# Side-chain substitutions in a nanobody designed against a DUF1636 protein

The target is a DUF1636 domain-containing protein from Rhodospirillales.

Target sequence: MTHTLFVCTTCKRGPTEAPLGPGLIDDLADAGLPADFQVIGTACMSNCTRPLSVALSAPGKATYMLAEIDPAEDRAALVELAQIYAAKPDGQTKLLERPKAIRRKIIGRIPAQPS

Starting nanobody, numbered sequentially along the chain: EVQLLESGGGLVQAGDSLRLSCAASGRTSSIGVRGWFRQAPGKEREFVAAIWWDVGYTYYADSVKGRFTISRDNAKNTVYLQMNSLKPEDTAIYYCAARDRYYYGRSDRPDGYNYWGQGTQVTVSS

Predicted structure:
Amino acid sequence: MTHTLFVCTTCKRGPTEAPLGPGLIDDLADAGLPADFQVIGTACMSNCTRPLSVALSAPGKATYMLAEIDPAEDRAALVELAQIYAAKPDGQTKLLERPKAIRRKIIGRIPAQPS
Amino acid sequence: EVQLLESGGGLVQAGDSLRLSCAASGRTSSIGVRGWFRQAPGKEREFVAAIWWDVGYTYYADSVKGRFTISRDNAKNTVYLQMNSLKPEDTAIYYCAARDRYYYGRSDRPDGYNYWGQGTQVTVSS
């Protein structure tokens, strides 16, 4: 089963600033994500006014959408959330299981599709 | 299947400029990052520059910032390295590299890339 962390590659804090995503994608390579995780850079997930957009998804699991991720300050919390998510058969997490730094940055959850 | 073909290497004098090219062919639509690395005799392959293909974001090793420029031509499926103010310490074999969007690794390390060219020699005499 492949777990995926999607990172927006086009999100910027301003029109003249560098994209936030590329640095985070590189840094996640050394960050201790679970085995079978991949990080995919993707253009716009329709949340560019609240940069940086990130999503967690896997077959048969809930999908989480996150916004306002700071590539430096939130990196460790993202890895922790990915570890928790990977350990859940359906990917569903309770509020207090989620790292405090990103609890309010989860802006949506899509339930797992029925099998 | 991606093939990378470098060109433009040669012998130049210190202070000269040189432009390297790397044409990609095959299933290149999956390529998210392209880069340049170099290897001097007896040394490890080291990062020079990378470009995140879809967004045009570029990143450089400190040793080449301000002198080298990586750029792209989407129509020719080609990445370039413009090398200005060349120094003898820039002498090396220069390698073009590319990685798939799904490939996991850092863009400033050789193990972050899964396609490589054959290399082109750049020699800078004093």

All structures and all gains or losses in binding described here are computed predictions, and none has been checked by experiment.

## W52D + Y104F

With W52D + Y104F, the nanobody is predicted to bind much more weakly than the starting design, which serves as the first reference. In that design, Trp52 in CDR2 rests on the target's helical Pro22 and Ile25. Tyr104 in CDR3 lies against target Ala29 and Val39 and hydrogen-bonds to the Leu28 backbone.

The variant has no reliable modelled pose. Trading a large ring for a small charged group on a nonpolar surface is a plausible cause, but the two substitutions cannot be separated.

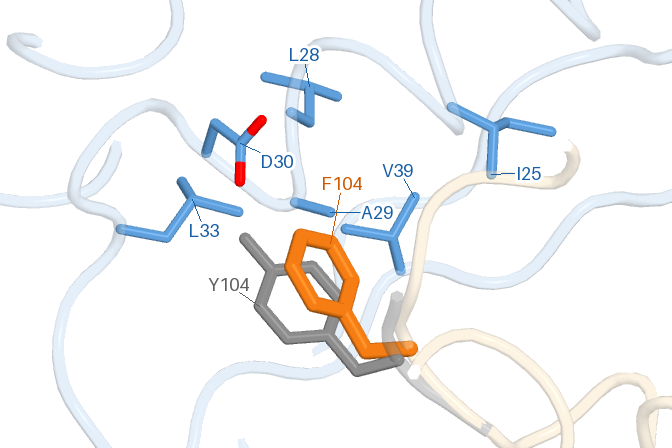
Y104F, laid onto the earlier design's pose near target Leu28, Ala29 and Val39, with the old side chain gray, the new one orange and target residues blue. Each close-up shows one of several predicted models, with close polar atoms joined by dashes; the text follows the consensus of the predictions, so the two can differ.

## R106Y

R106Y makes predicted affinity far lower. The nanobody's Arg106, in CDR3, lies along an acidic stretch of target helix, touching Asp26 and Asp30 and forming salt bridges with Asp27 and Asp30. With tyrosine there, the complex cannot be modelled with confidence. A neutral ring probably cannot replace a positive charge among these carboxylates.

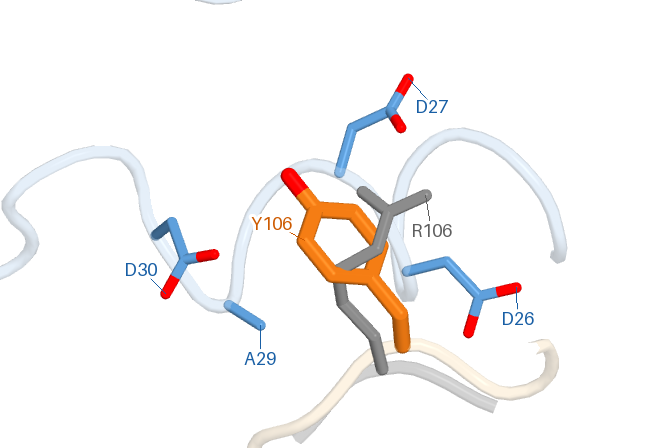
R106Y beside target Asp26, Asp27, Ala29 and Asp30.

## G32E + Y102F

The G32E + Y102F variant is predicted to bind more tightly and becomes the reference. Gly32 in CDR1 has no lasting contact with the target, whereas Glu32 hydrogen-bonds to the backbone of Gly41, in a target strand. In CDR3, Phe102 sits on target Ile40 just as tyrosine does. Elsewhere, the nanobody's Arg106 loses its salt bridge to target Asp30.

The new hydrogen bond could explain the gain, though removing a hydroxyl beside the nonpolar Ile40 may also contribute.

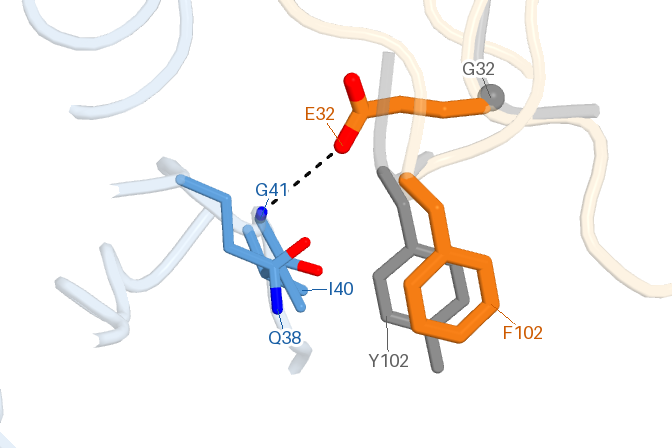
G32E and Y102F near target Gln38, Ile40 and Gly41.

## V55P + S107T

Predicted affinity is much lower for V55P + S107T. In the reference, Val55 in CDR2 touches the target loop containing Thr9 and Thr10, while Ser107 in CDR3 hydrogen-bonds to target Asp26 through both backbone and side chain.

No convincing binding arrangement emerges for the variant. Proline could distort CDR2, or threonine's extra methyl could crowd the approach to Asp26.

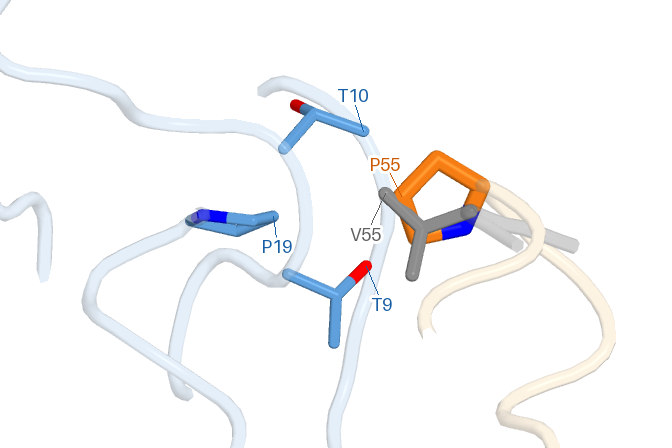
V55P near target Thr9, Thr10 and Pro19.

## E32I + R99P

E32I + R99P is predicted to bind far more weakly. It removes the nanobody's Glu32, which bonds to the target's Gly41 backbone, and Arg99, which forms a salt bridge with target Asp26 in this reference.

The variant's placement on the target is too uncertain to read contacts from. Neither new side chain can make those polar interactions, and proline near the base of CDR3 may also reshape the loop.

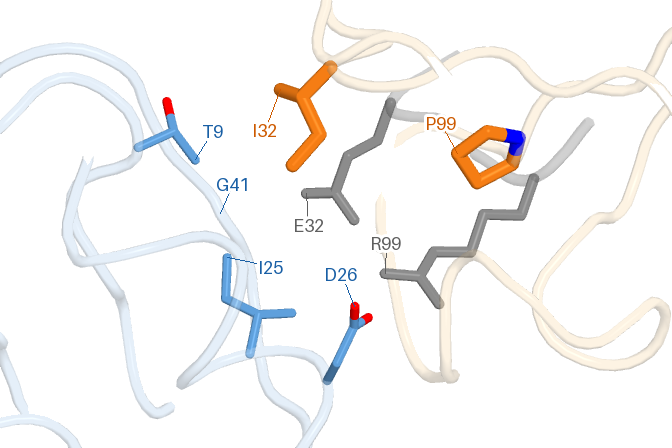
E32I and R99P with target Thr9, Ile25, Asp26 and Gly41.

## Y57R + G105N

For Y57R + G105N, predicted affinity is lower. Tyr57 in CDR2 covers target Ala18, Pro19 and Pro22. Arginine keeps contact with Ala18 and Pro22 but exchanges the packing on Pro19 for a hydrogen bond to its backbone, while the nanobody's Val55 now touches Pro19. In CDR3, Asn105 only grazes target Asp26 and Ala29, as glycine does.

An aromatic face may suit these prolines better, although losing glycine's backbone freedom could also be costly.

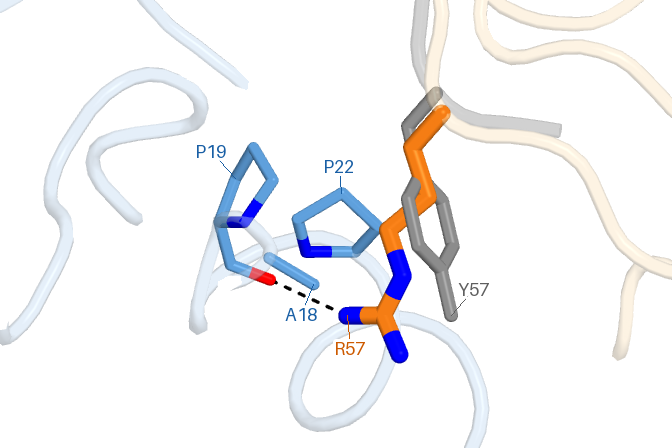
Y57R against target Ala18, Pro19 and Pro22.

## Y104L

Y104L raises predicted affinity, and this variant takes over as the reference. Before the substitution, the nanobody's Tyr104 contacts target Leu28, Ala29 and Val39 and hydrogen-bonds to the backbones of Leu28 and Ala29. Leucine retains only the packing on Ala29 and Val39.

The hydrogen bonds therefore appear dispensable. This nonpolar spot between helix and strand may fit a compact aliphatic side chain better, with no hydroxyl to strip of water.

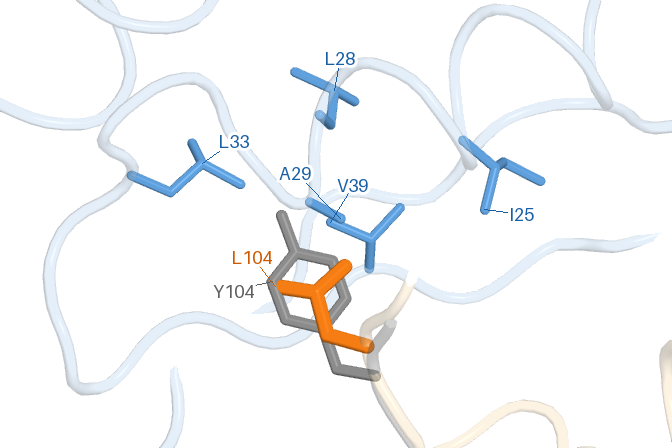
Y104L among target Ile25, Leu28, Ala29, Leu33 and Val39.

## W52Y

With W52Y alone, the nanobody is predicted to bind more weakly. Tyr52 still rests on target Pro22 and adds hydrogen bonds to its backbone and to Asp26, but it lacks tryptophan's contact with Ile25. Nearby, the nanobody's Val55 gains contact with target Thr9, and its Tyr59 bonds to the backbones of target Pro22 and Gly23.

These additions do not compensate, which suggests that broad nonpolar coverage of Pro22 and Ile25 matters more here than extra hydrogen bonds.

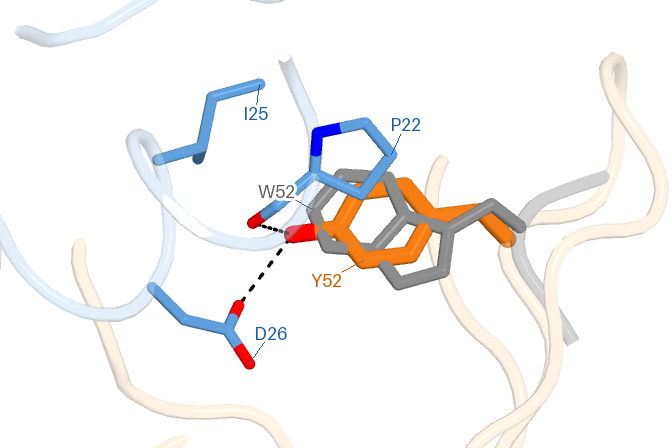
W52Y next to target Pro22, Ile25 and Asp26.

## W52V + R109Y

W52V + R109Y brings a large drop in predicted affinity. In the reference, the nanobody's Trp52 spans target Pro22 and Ile25, and Arg109 in CDR3 pairs with target Asp30.

The modelling yields no dependable complex for this variant. Valine is nonpolar but probably too small to stand in for tryptophan, and tyrosine cannot form the salt bridge. Either loss, or both, could be responsible.

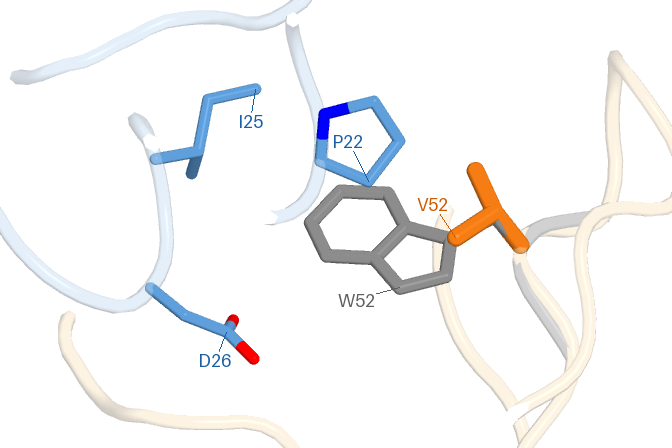
W52V, laid onto the earlier design's pose, with target Pro22, Ile25 and Asp26.

## V55Q + R109K

The V55Q + R109K variant has lower predicted affinity. Where the nanobody's Val55 touches only target Thr10, glutamine reaches both Thr9 and Thr10 and hydrogen-bonds to Thr9. Lys109, however, makes no persistent target contact, so arginine's salt bridge to Asp30 disappears.

Keeping the positive charge does not preserve that interaction. Its loss may outweigh the new contacts, or a polar residue at position 55 may carry a cost of its own.

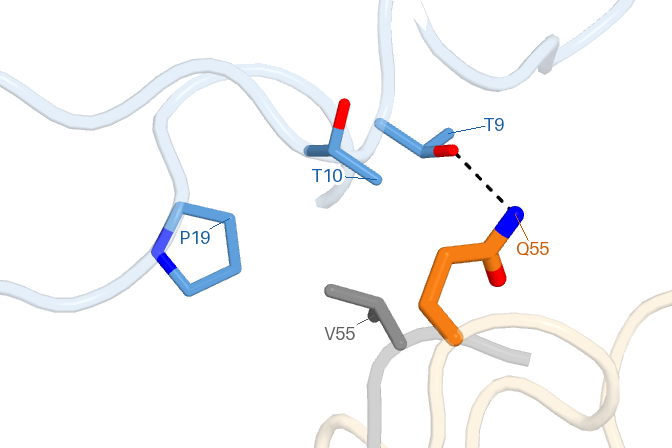
V55Q beside target Thr9, Thr10 and Pro19.

## V55I + R99K

Predicted affinity is higher with V55I + R99K, so both substitutions are carried into a new reference. The nanobody's Ile55 leans on target Thr9 in place of valine's contact with Thr10. Lys99 gives up arginine's salt bridge to target Asp26 and has no stable contact, while the nanobody's Arg106 gains packing against target Asp30.

The contacts do not clearly explain the gain. Isoleucine may fit the loop better, but neither substitution is tested alone.

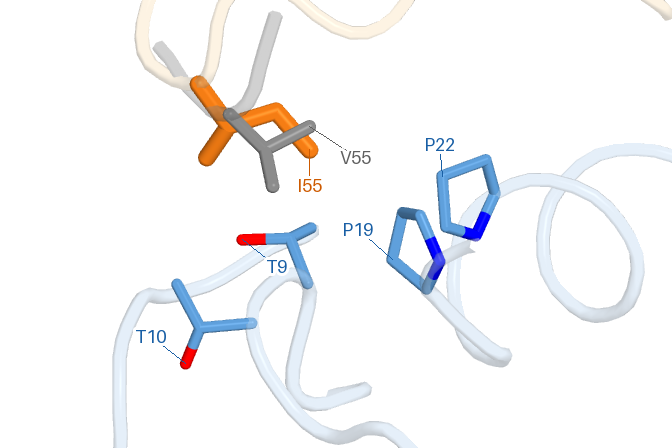
V55I near target Thr9, Thr10, Pro19 and Pro22.

## R106Y on the updated reference

In this background, R106Y is predicted to bind much more weakly. This time a pose is available: the nanobody's Tyr106 lies across target Asp26, Asp27, Ala29 and Asp30 and hydrogen-bonds to Asp30, but arginine's salt bridge to Asp27 is gone.

The nanobody also loses the Tyr59 hydrogen bond to target Asp26 and the Arg109 salt bridge to target Asp30, although its Arg101 gains contact with target Ile40. Wider contact seems a poor exchange for charge pairing on this helix.

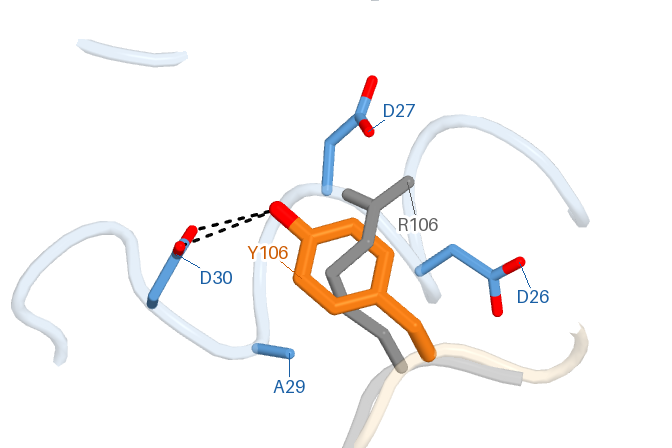
R106Y across target Asp26, Asp27, Ala29 and Asp30.

## E32Y + S107A

E32Y + S107A sharply lowers predicted affinity. The nanobody's Tyr32 merely brushes target Ile25, Val39 and Gly41, without glutamate's bond to the Gly41 backbone. Ala107 keeps its backbone hydrogen bond to target Asp26 but has no hydroxyl for the side-chain bond. The nanobody's Arg106 also slips off target Asp30.

Each substitution removes a polar anchor, and their shares of the loss are unknown.

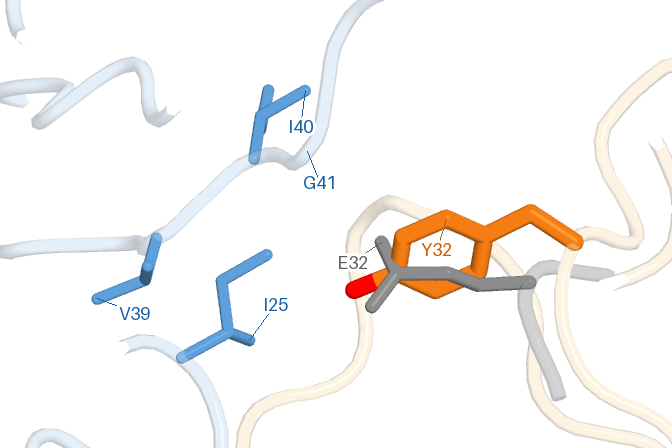
E32Y near target Ile25, Val39, Ile40 and Gly41.

## R106H

The R106H variant is predicted to bind more weakly. The nanobody's His106 touches only target Asp26, losing arginine's packing on Asp30 and its salt bridge to Asp27. A potentially repulsive approach between the nanobody's Asp108 and target Asp26 also disappears, but the net result is still a loss.

Histidine is shorter and mostly uncharged at neutral pH. Together with the tyrosine results, this suggests that the site favors a long, positive side chain.

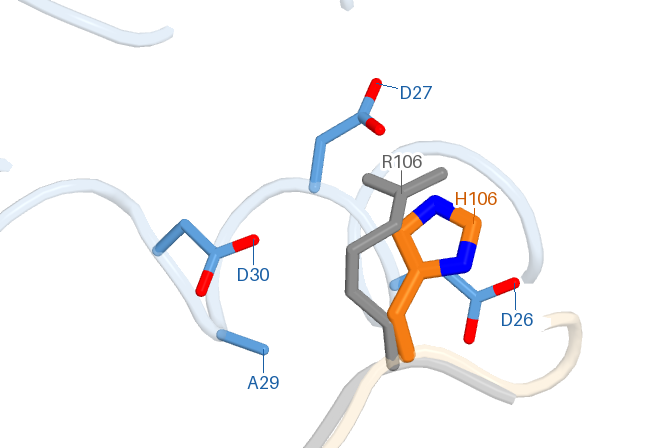
R106H beside target Asp26, Asp27, Ala29 and Asp30.

## R101L + S107Y

With R101L + S107Y, predicted affinity is far lower. Arg101 in CDR3 only skims target Val39, Ile40 and Gly41, whereas leucine settles on Ile40. The nanobody's Tyr107 presses against target Asp26 without serine's backbone or side-chain hydrogen bonds. Its neighbor Arg106 loses contact with target Asp30, and Asp108 no longer lies close to target Asp26.

A bulky ring at position 107 may push CDR3 off the helix, though a cost from Leu101 cannot be excluded.

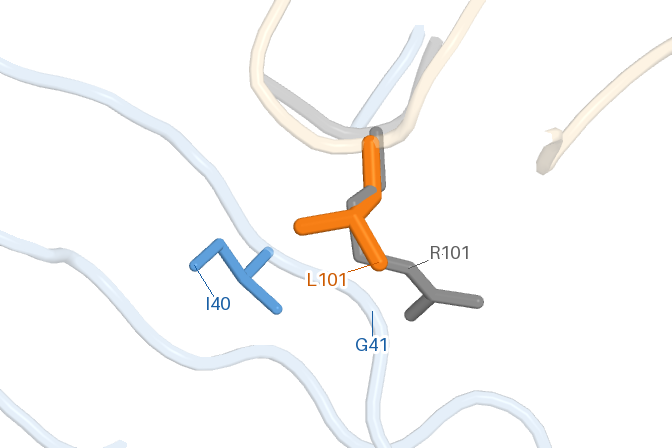
R101L next to target Ile40 and Gly41.

## F102V

F102V leaves predicted affinity about the same, and the reference is retained. The nanobody's Phe102 now covers target Gln38 and Ile40, while the smaller valine reaches only Gln38. The adjacent Arg101 picks up contact with Ile40, which may offset the loss. An aromatic ring does not appear essential on this part of the strand.

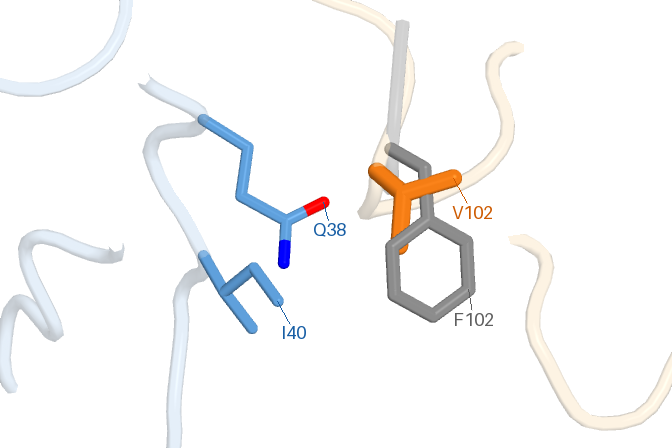
F102V against target Gln38 and Ile40.

## T58P + R101I

Predicted affinity is essentially unchanged by T58P + R101I, so neither is carried forward. Position 58 in CDR2 makes no sustained target contact as threonine or proline. The nanobody's Ile101 packs on target Ile40 more firmly than arginine does, while its Tyr59 loses a hydrogen bond to target Asp26.

These effects may cancel, or both may be minor. Tolerance of isoleucine here makes Tyr107 the likelier cause of the loss with R101L + S107Y.

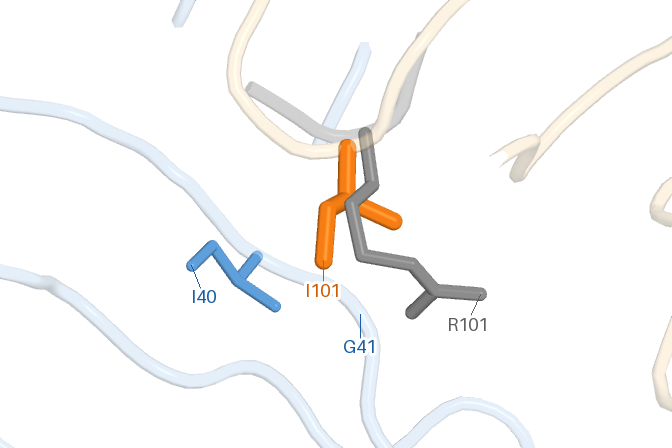
R101I next to target Ile40 and Gly41.

## I55Y + F102I

I55Y + F102I is predicted to bind far more weakly. The nanobody's Tyr55 contacts target Thr10 and Pro19 in place of isoleucine's contact with Thr9. Ile102 preserves phenylalanine's contacts with target Gln38 and Ile40, and the neighboring Arg101 also touches Ile40.

The contacts alone do not account for so large a drop. Since position 102 tolerates valine, an oversized ring at position 55 is the stronger suspect, though this remains an inference.

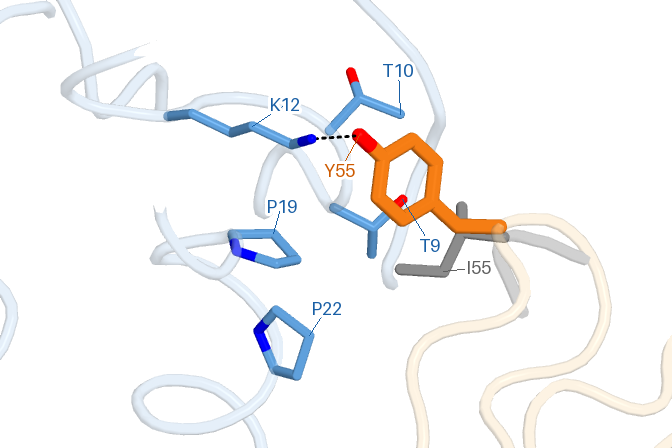
I55Y among target Thr9, Thr10, Lys12, Pro19 and Pro22.

## The final design

The best design overall carries G32E + V55I + R99K + Y102F + Y104L. It is predicted to bind much more tightly than the starting nanobody, and its modelled interface is moderately confident.

Final sequence: EVQLLESGGGLVQAGDSLRLSCAASGRTSSIEVRGWFRQAPGKEREFVAAIWWDIGYTYYADSVKGRFTISRDNAKNTVYLQMNSLKPEDTAIYYCAAKDRFYLGRSDRPDGYNYWGQGTQVTVSS

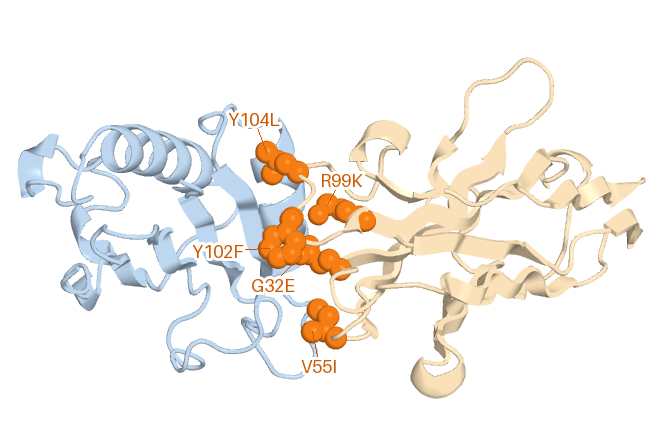
The whole final complex, with the target pale blue, the nanobody pale orange and side chains that differ from the start shown as orange spheres.

## What this target wants from a binder

Along the target's acidic helix, the predictions favor positive charge and hydrogen-bond donors. The nanobody's Arg106 pairs with Asp27 and its Arg109 with Asp30, while Ser107 and Tyr59 bond to Asp26. Arg106 has the clearest support, since tyrosine and histidine each lower predicted affinity on their own. Replacements of Ser107 or Arg109 also fare poorly, though always alongside another substitution.

On the nonpolar surfaces, the predictions favor a close match in size: nanobody Trp52 over target Pro22 and Ile25, and Leu104 against Ala29 and Val39. Evidence from paired substitutions also supports Tyr57 over target Ala18, Pro19 and Pro22, Ile55 at Thr9, and Glu32 at the Gly41 backbone. Nanobody positions 101 and 102, near target Ile40, appear more permissive.

The predictions argue against shrinking Trp52 or removing the charge at position 106 and, less directly, against proline at 55 or 99 and bulky rings at 55 or 107. They also discourage chasing hydrogen bonds for their own sake: Tyr52 adds them and lowers predicted affinity, while Leu104 gives them up and raises it.